Student: The target is Immunity protein 51 from Micromonospora: MLDDPATFAPFVLLEYPHAPGTYCLILTNEQMEEVAERFEEAGAEGNGHDWEALAEAVVQTREPGLADDLSFTSESGTFAVNSTNLDALRRLASILHSAYHDEALLSALLRDAGPDTSVR

The starting design is a 63-residue minibinder: SKEARRIALEFMLRQIQRVLAVKEAGKPVSAVKGKSAPPYAPLDIPELRVQRDEVLRKLDALN

Folding the sequences together gives this model.
Amino acid sequence: MLDDPATFAPFVLLEYPHAPGTYCLILTNEQMEEVAERFEEAGAEGNGHDWEALAEAVVQTREPGLADDLSFTSESGTFAVNSTNLDALRRLASILHSAYHDEALLSALLRDAGPDTSVR
Amino acid sequence: SKEARRIALEFMLRQIQRVLAVKEAGKPVSAVKGKSAPPYAPLDIPELRVQRDEVLRKLDALN
Repeated sequence: MLDDPATFAPFVLLEYPHAPGTYCLILTNEQMEEVAERFEEAGAEGNGHDWEALAEAVVQTREPGLADDLSFTSESGTFAVNSTNLDALRRLASILHSAYHDEALLSALLRDAGPDTSVR
Repeated sequence: SKEARRIALEFMLRQIQRVLAVKEAGKPVSAVKGKSAPPYAPLDIPELRVQRDEVLRKLDALN
């Protein structure tokens, strides 16, 4: 049974009607634009590919055990991650939801996710 | 909520239409690099059309 839609807003968690037990977490272009400045400060556009890169980095550093359960299918206009493990998606969604609504957290996660920290 | 349902349905529609376009053109649907195939990729053209029509019906019902 899926969570209340407002739990992870503006992310949307869905279950595919033709494939019960397969879930997707999405964030759309309009909602990504509202926080794009944080990504731009980190040298990224803030599109679906950038949210995917952030999510992959977060998984690797904070929840590495989830990596095998997640399949990203993002496009520039949509962040999307699929899984048959609802708890894995909920864990990821919780972190990303917090980052979306907390500028300092988002900035910190983006800094940690960068491929290379600039030589000072 | 109604907006969250619309977002989910529009996302599903875009995915269905993308896979349909590739299959109707006779092209192979490449697996996305990673552990899971996209959920619509295994469906054949008739099944994709059924899913598309159902999503369209649900979108119309939201209006």

How does it sit?

Tutor: All structures and outcomes here are computed, not measured. The binder's first helix lies across the target's strands, with Ile7 on target Val12 and Ile26, Ala8 on target Leu14, and Phe11 among target Leu14, Tyr16, Cys24, Ile26, Thr78 and Ala80. Binder Met12 touches target Pro17, while Gln15 and Arg18 engage target Glu75. Binder Pro39, Tyr40, Leu43 and Gln51 gather around the target's His18 loop.

Student: What happens in a trial of p.Met12Leu, p.Gln17Arg and p.Glu54Met?

Tutor: It ranks better and becomes the current lead. Leu12 keeps the contact with target Pro17 and adds Tyr16. Met54 also reaches that proline, where glutamate had no steady contact, while position 17 stays unengaged. Binder Lys35 gains a salt bridge to target Glu56, and Ser36 a hydrogen bond to target Ser71. More nonpolar cover on the loop may help, but the changes share the credit.

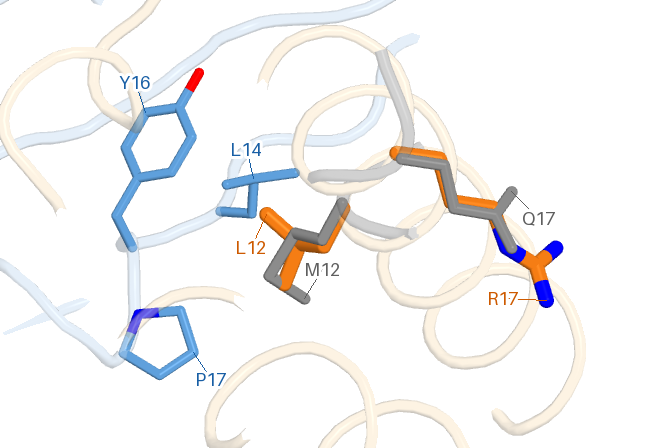
The changes p.Met12Leu and p.Gln17Arg by target Leu14, Tyr16 and Pro17, with old side chains gray, new ones orange and target residues blue. The close-ups each come from a single predicted structure, whose polar contacts are dashed; the text follows the consensus of the predictions, so the two can differ.

Student: And p.Ala8Leu, p.Phe11Val and p.Leu43Ala on that lead?

Tutor: That ranks far worse, with no reliable placement of the binder. Valine probably cannot span the strand surface that Phe11 covers, and leucine may crowd the spot where Ala8 meets target Leu14. Ala43 also has less reach toward target His18.

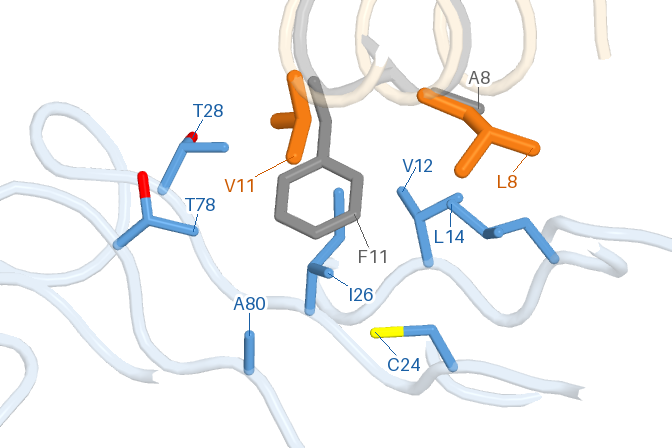
The changes p.Phe11Val and p.Ala8Leu, overlaid on the earlier pose, near target Val12, Leu14 and Ile26.

Student: How about p.Ala4Glu, p.Phe11Gln, p.Pro38Asp and p.Tyr40Leu?

Tutor: The design ranks far worse, and the binder shifts. Gln11 touches only target Ile26 and Thr28, and its polar amide seems a poor match for this largely nonpolar patch. Leu40 keeps target His18 but loses Tyr16. Glu4 and Asp38 lean more firmly on target Pro5 and Thr73, respectively, without making up the difference.

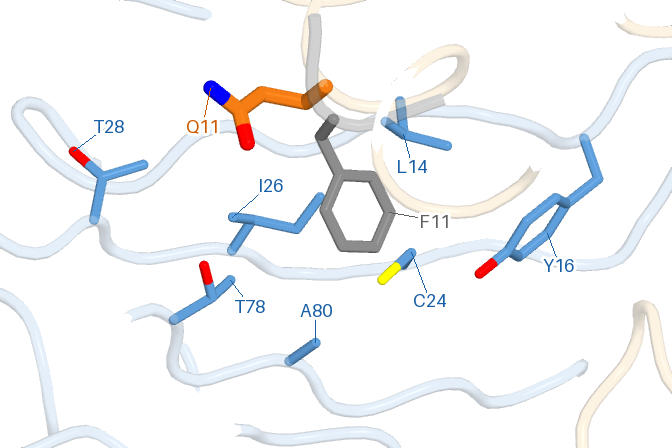
The change p.Phe11Gln among target Leu14, Tyr16, Ile26 and Thr28.

Student: What comes of p.Arg5Asp, p.Val55Ala and p.Asp60Glu?

Tutor: They rank better, giving a new lead. None of these positions touches the target steadily, before or after. Binder Ser36 gains a hydrogen bond to the backbone of target Phe72, while Met54 leaves target Pro17. The contacts do not really explain the gain.

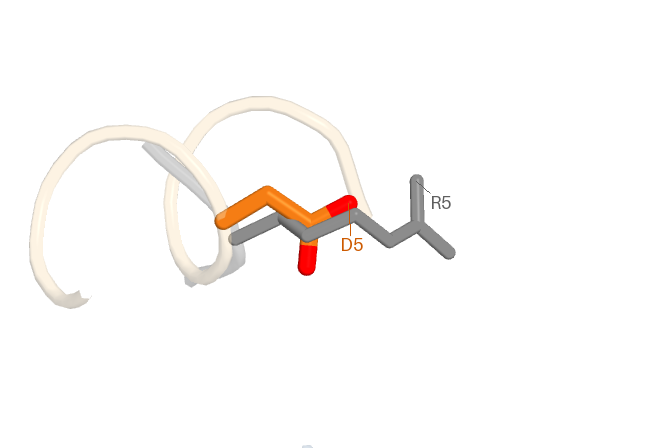
The change p.Arg5Asp, with no target residue near enough to draw.

Student: Next, p.Phe11His, p.Gln15Met, p.Lys35Glu and p.Ala37Gly?

Tutor: This set ranks far worse. His11, smaller and more polar than phenylalanine, holds only target Ile26. Lys35 had salt bridges to target Glu52 and Glu56, whereas Glu35 sits near target Glu75, where like charges should repel. Met15 picks up target Tyr16, and Gly37 loses a faint touch on target Thr73.

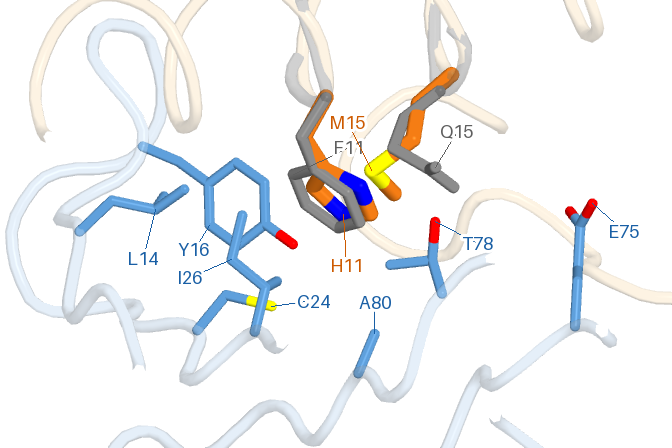
The changes p.Phe11His and p.Gln15Met near target Tyr16, Ile26 and Glu75.

Student: What about p.Ile7Val, p.Phe11Met and p.Ser36Ala?

Tutor: Far worse than the current lead is where they rank. Val7 still meets target Val12, but Met11 reaches only target Ile26 and Thr28, suggesting that a flexible nonpolar chain cannot stand in for a flat ring. Ala36 lacks the hydroxyl that bonded to target Ser71 and the Phe72 backbone.

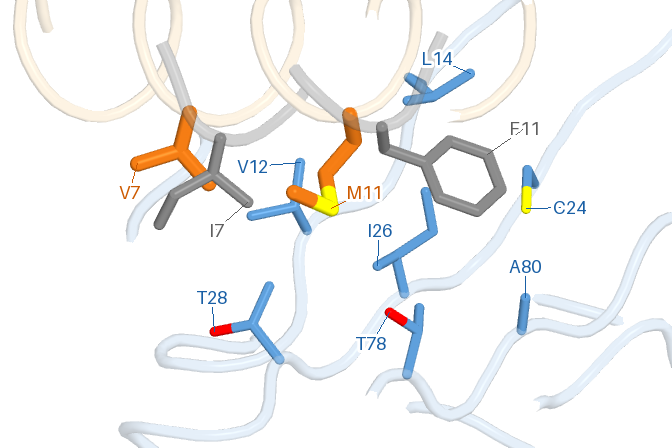
The changes p.Phe11Met and p.Ile7Val by target Val12, Ile26 and Thr28.

Student: And p.Leu12Gln, p.Ala37Ser and p.Leu43Ile?

Tutor: The variant ranks far worse and has no dependable pose. Leu12 rested on the rings of target Tyr16 and Pro17, which a polar glutamine may suit less. Ile43 alters the shape facing target His18, and Ala37 only grazed target Thr73. The cause cannot be singled out.

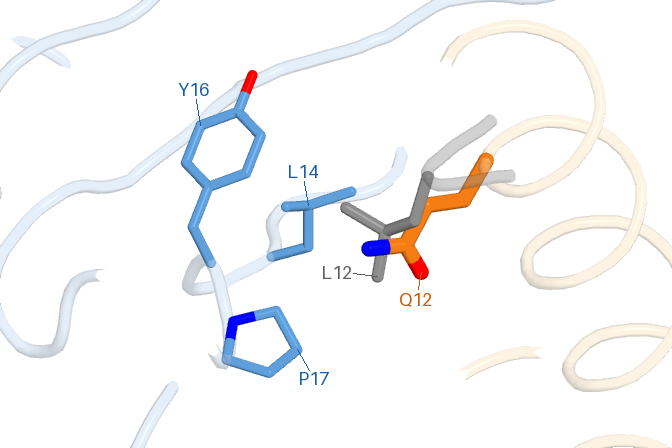
The change p.Leu12Gln, overlaid on the earlier pose, beside target Leu14, Tyr16 and Pro17.

Student: How do p.Asp5Glu, p.Leu12Met and p.Lys35Ile fare?

Tutor: They rank worse. Met12 keeps target Tyr16 and Pro17 and adds Leu14, and position 5 remains out of contact. The likelier cost is Ile35, which gives up lysine's salt bridges to target Glu52 and Glu56. Binder Ser36 also loses its bond to target Ser71.

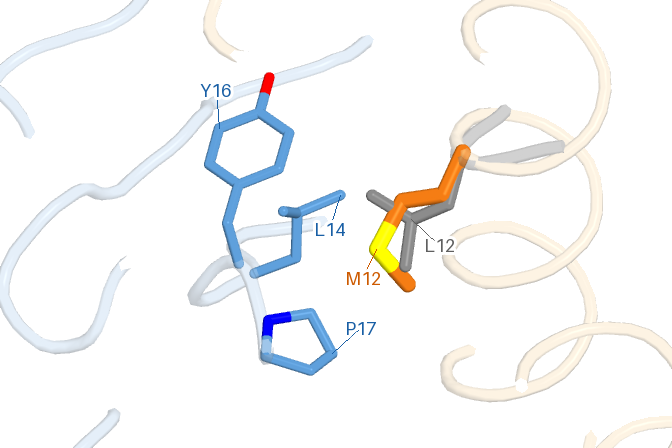
The change p.Leu12Met beside target Leu14, Tyr16 and Pro17.

Student: What of p.Ile7Lys, p.Leu12Phe and p.Gln51Met?

Tutor: The ranking is far worse, with no trustworthy complex. Lys7 would bring a charge to nonpolar target Val12, Phe12 may be too bulky against target Tyr16 and Pro17, and Met51 removes the amide beside target His18. Without a pose, these remain guesses.

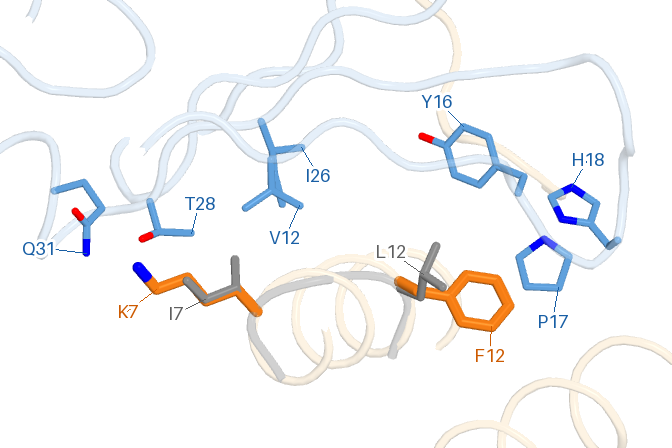
The changes p.Leu12Phe and p.Ile7Lys, overlaid on the earlier pose, near target Val12, Tyr16 and Pro17.

Student: And p.Phe11Leu, p.Leu12Ile and p.Leu43Ile?

Tutor: These rank far worse, and the binder's position is uncertain. All stay nonpolar, so shape probably matters. Leu11 lacks the broad ring that covered the target's strands, and the isoleucines branch closer to the backbone than the leucines that met target Tyr16, Pro17 and His18.

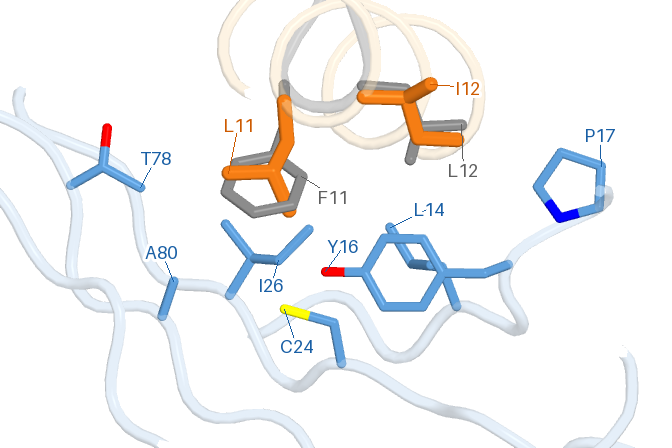
The changes p.Phe11Leu and p.Leu12Ile near target Leu14, Tyr16, Pro17 and Ile26.

Student: What do p.Ser1Ala, p.Ala8Met, p.Arg14Tyr and p.Tyr40Arg give?

Tutor: A design that ranks far worse and finds no convincing pose. Met8 again puts bulk against target Leu14. Tyr14 cannot keep arginine's salt bridge to target Glu75, and Arg40 replaces the ring lying on target Tyr16 and His18. Ser1 only brushed target Pro5.

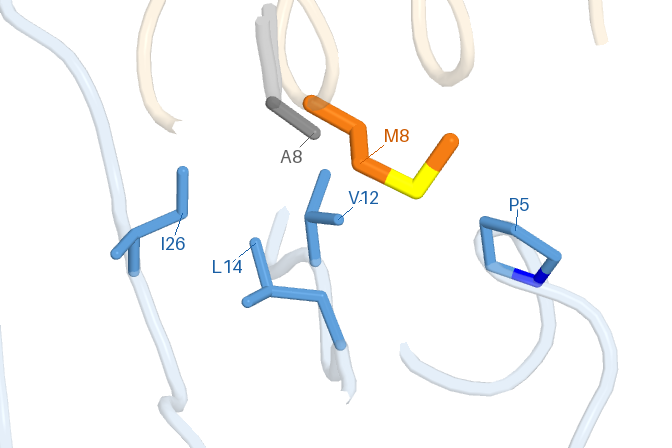
The change p.Ala8Met near target Pro5, Val12, Leu14 and Ile26.

Student: How about p.Asp5Glu, p.Gln15Asn and p.Asp44Thr?

Tutor: That combination ranks worse. The shorter Asn15 loses a light touch on target Glu75, and positions 5 and 44 have no steady contact either way. Binder Lys35 loses its salt bridges to target Glu52 and Glu56, though the contacts do not show why.

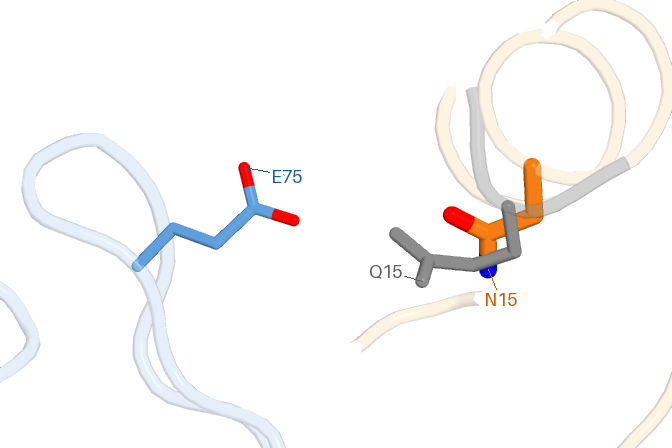
The change p.Gln15Asn near target Glu75.

Student: And p.Leu9Ala, p.Gln15Asn, p.Pro38Ile and p.Ala41Leu?

Tutor: This one ranks better and takes over as the current lead. Asn15 grazes target Glu75 as glutamine did, Ile38 newly brushes target Thr73, and positions 9 and 41 stay clear. Elsewhere, binder Ala4 gains target Pro5, Leu12 gains target Leu14, and Lys35 settles on target Thr73 while losing its bridge to Glu52. The benefit may come from a subtle reseating. Asn15 appears in both a worse and a better design, so it earns no credit alone.

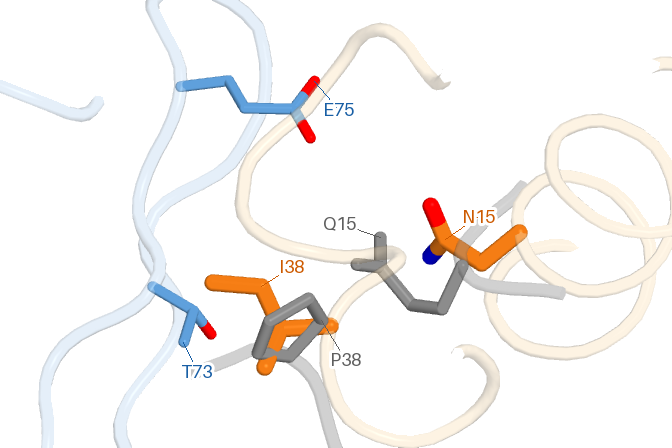
The changes p.Gln15Asn and p.Pro38Ile by target Thr73 and Glu75.

Student: From there, p.Ser1Lys, p.Ile7Phe, p.Arg18Tyr and p.Glu47Ser?

Tutor: Together they rank far worse. Lys1 meets target Asp4, and Phe7 adds target Gln31 to Val12, while Ser47 loses a faint contact with target His18. Tyr18 forfeits the salt bridge to target Glu75, and binder Ser36 loses its hydrogen bond there too. Loosening the hold on that glutamate is a plausible cause.

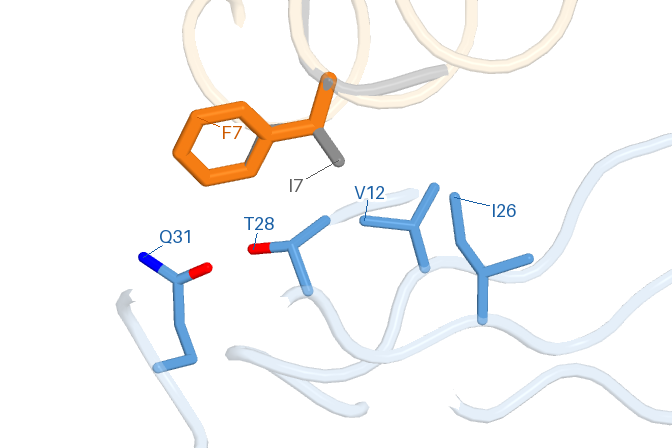
The change p.Ile7Phe among target Val12, Ile26, Thr28 and Gln31.

Student: What about p.Gly34His, p.Ala37Tyr and p.Gln51Val?

Tutor: They rank worse. His34 lies closer against target Glu75 than glycine did, but Tyr37 makes no steady contact, and the shorter Val51 hardly reaches target His18. Binder Lys35 and Ser36 lose hydrogen bonds to target Glu75 and the Thr73 backbone, respectively, perhaps because their neighbours have grown.

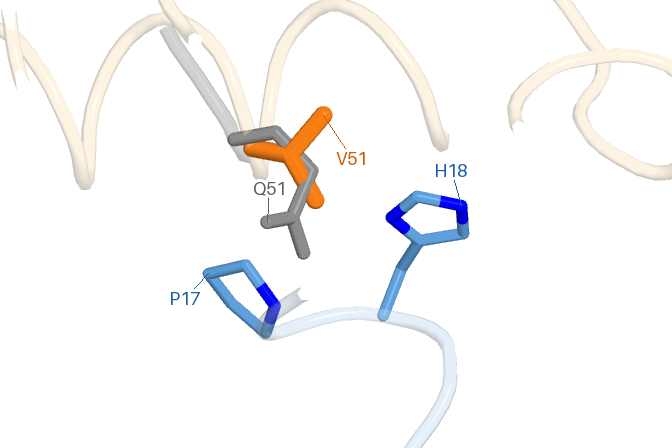
The change p.Gln51Val near target Pro17 and His18.

Student: And p.Ser36Gln, p.Leu43His and p.Gln51His?

Tutor: The result ranks far worse. Ser36 bonded to target Thr73 and Glu75 through both backbone and side chain. Gln36 stretches to target Thr78 and Ala80, but loses the backbone pairing with Thr73 and the side-chain bond to Glu75. Both histidines still touch target His18, while binder Tyr40 slips off target Tyr16. The wider reach may not repay those losses.

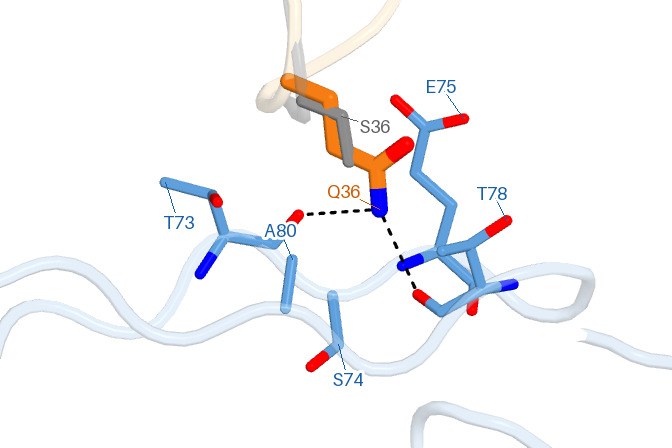
The change p.Ser36Gln among target Thr73, Glu75, Thr78 and Ala80.

Student: How do p.Ala4Leu, p.Ile7Tyr and p.Ser36Ile compare?

Tutor: They rank about level, so the current lead stays. Leu4 extends from target Pro5 and Val12 to Ala9 and Pro10. Tyr7 keeps target Val12, adds Thr28 and hydrogen-bonds to Gln31. Ile36 trades serine's hydrogen bonds for packing on target Glu75, Thr78 and Ala80. Gains may offset losses, and Ser36 is evidently replaceable in this company.

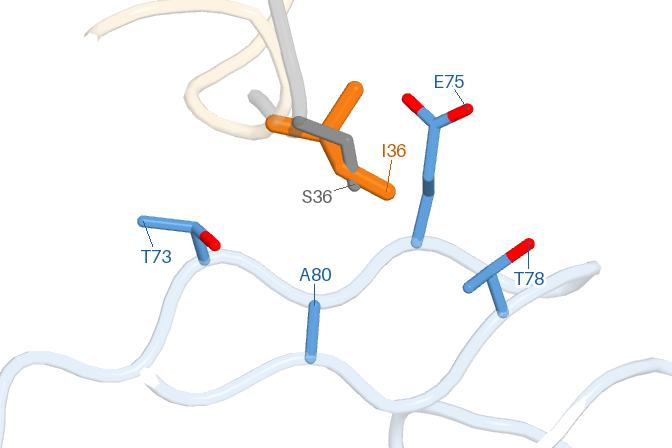
The change p.Ser36Ile among target Thr73, Glu75, Thr78 and Ala80.

Student: What happens with p.Ala8Phe, p.Arg14Asn, p.Asn15Glu and p.Ser36Gln?

Tutor: That design ranks far worse. Glu15 puts a negative charge near target Glu75, and Gln36 again loses serine's bonds to it. Asn14 drops a faint touch on target Thr78. Phe8 reaches target Pro17 as well as Leu14, but binder Leu12 loses Leu14, possibly through crowding.

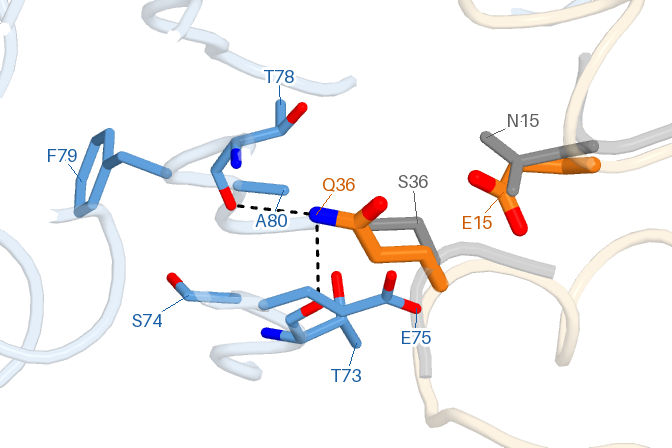
The changes p.Ser36Gln and p.Asn15Glu near target Thr73, Glu75 and Thr78.

Student: And p.Ala4Tyr, p.Asp5Leu, p.Leu12Ile and p.Pro39Glu?

Tutor: The ranking is about unchanged, and the current lead stands. Tyr4 keeps target Pro5 and Val12, while Leu5 has no steady contact. Ile12 holds target Pro17 but loses Leu14 and Tyr16. Glu39 preserves proline's packing on target Tyr16 and its hydrogen bond to His18, which uses the binder's backbone. With Ile12 tolerated here, its earlier companions Leu11 and Ile43 look more suspect.

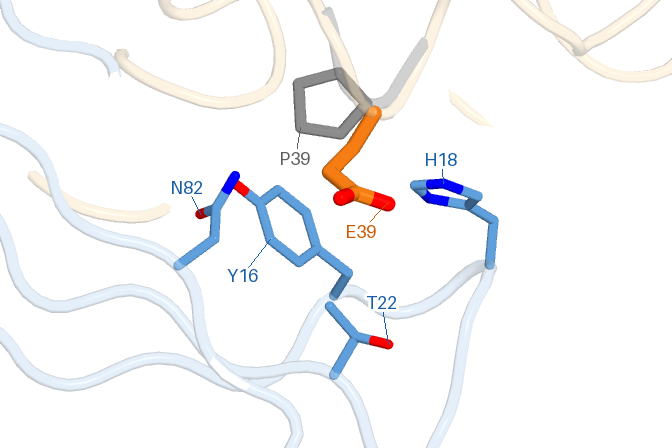
The change p.Pro39Glu near target Tyr16, His18, Thr22 and Asn82.

Student: Which design is best overall?

Tutor: The one completed by p.Leu9Ala, p.Gln15Asn, p.Pro38Ile and p.Ala41Leu. It also carries p.Met12Leu, p.Gln17Arg, p.Glu54Met, p.Arg5Asp, p.Val55Ala and p.Asp60Glu. It ranks far better than the start, with a confidently predicted interface.

Its sequence is: SKEADRIAAEFLLRNIRRVLAVKEAGKPVSAVKGKSAIPYLPLDIPELRVQRDMALRKLEALN

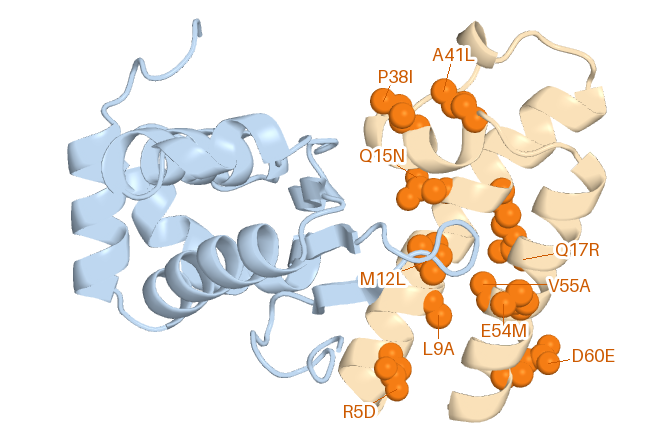
The whole final complex, with the target pale blue, the binder pale orange and side chains differing from the start as orange spheres.

Student: So what does this target want from a binder?

Tutor: Changes always come in groups, so each preference is an inference. The predictions favor Phe11 on target Leu14, Cys24, Ile26 and Thr78, with a small Ala8 beside it. Every design replacing either ranks far worse. They favor an aliphatic residue at binder position 12, with leucine covering target Leu14, Tyr16 and Pro17. Around target His18, they favor keeping Tyr40, Leu43 and Gln51, plus the backbone hydrogen bond from position 39.

Near target Thr73 and Glu75, they favor positively charged Arg18 and Lys35, with a hydrogen-bonding Ser36, though isoleucine can pack there instead. Binder positions 4 and 7, by target Pro5 and Val12, can take larger uncharged side chains in some combinations. The things to avoid are losing the phenylalanine ring at 11, adding bulk at 8, placing glutamine at 36, and bringing acidic side chains close to target Glu75.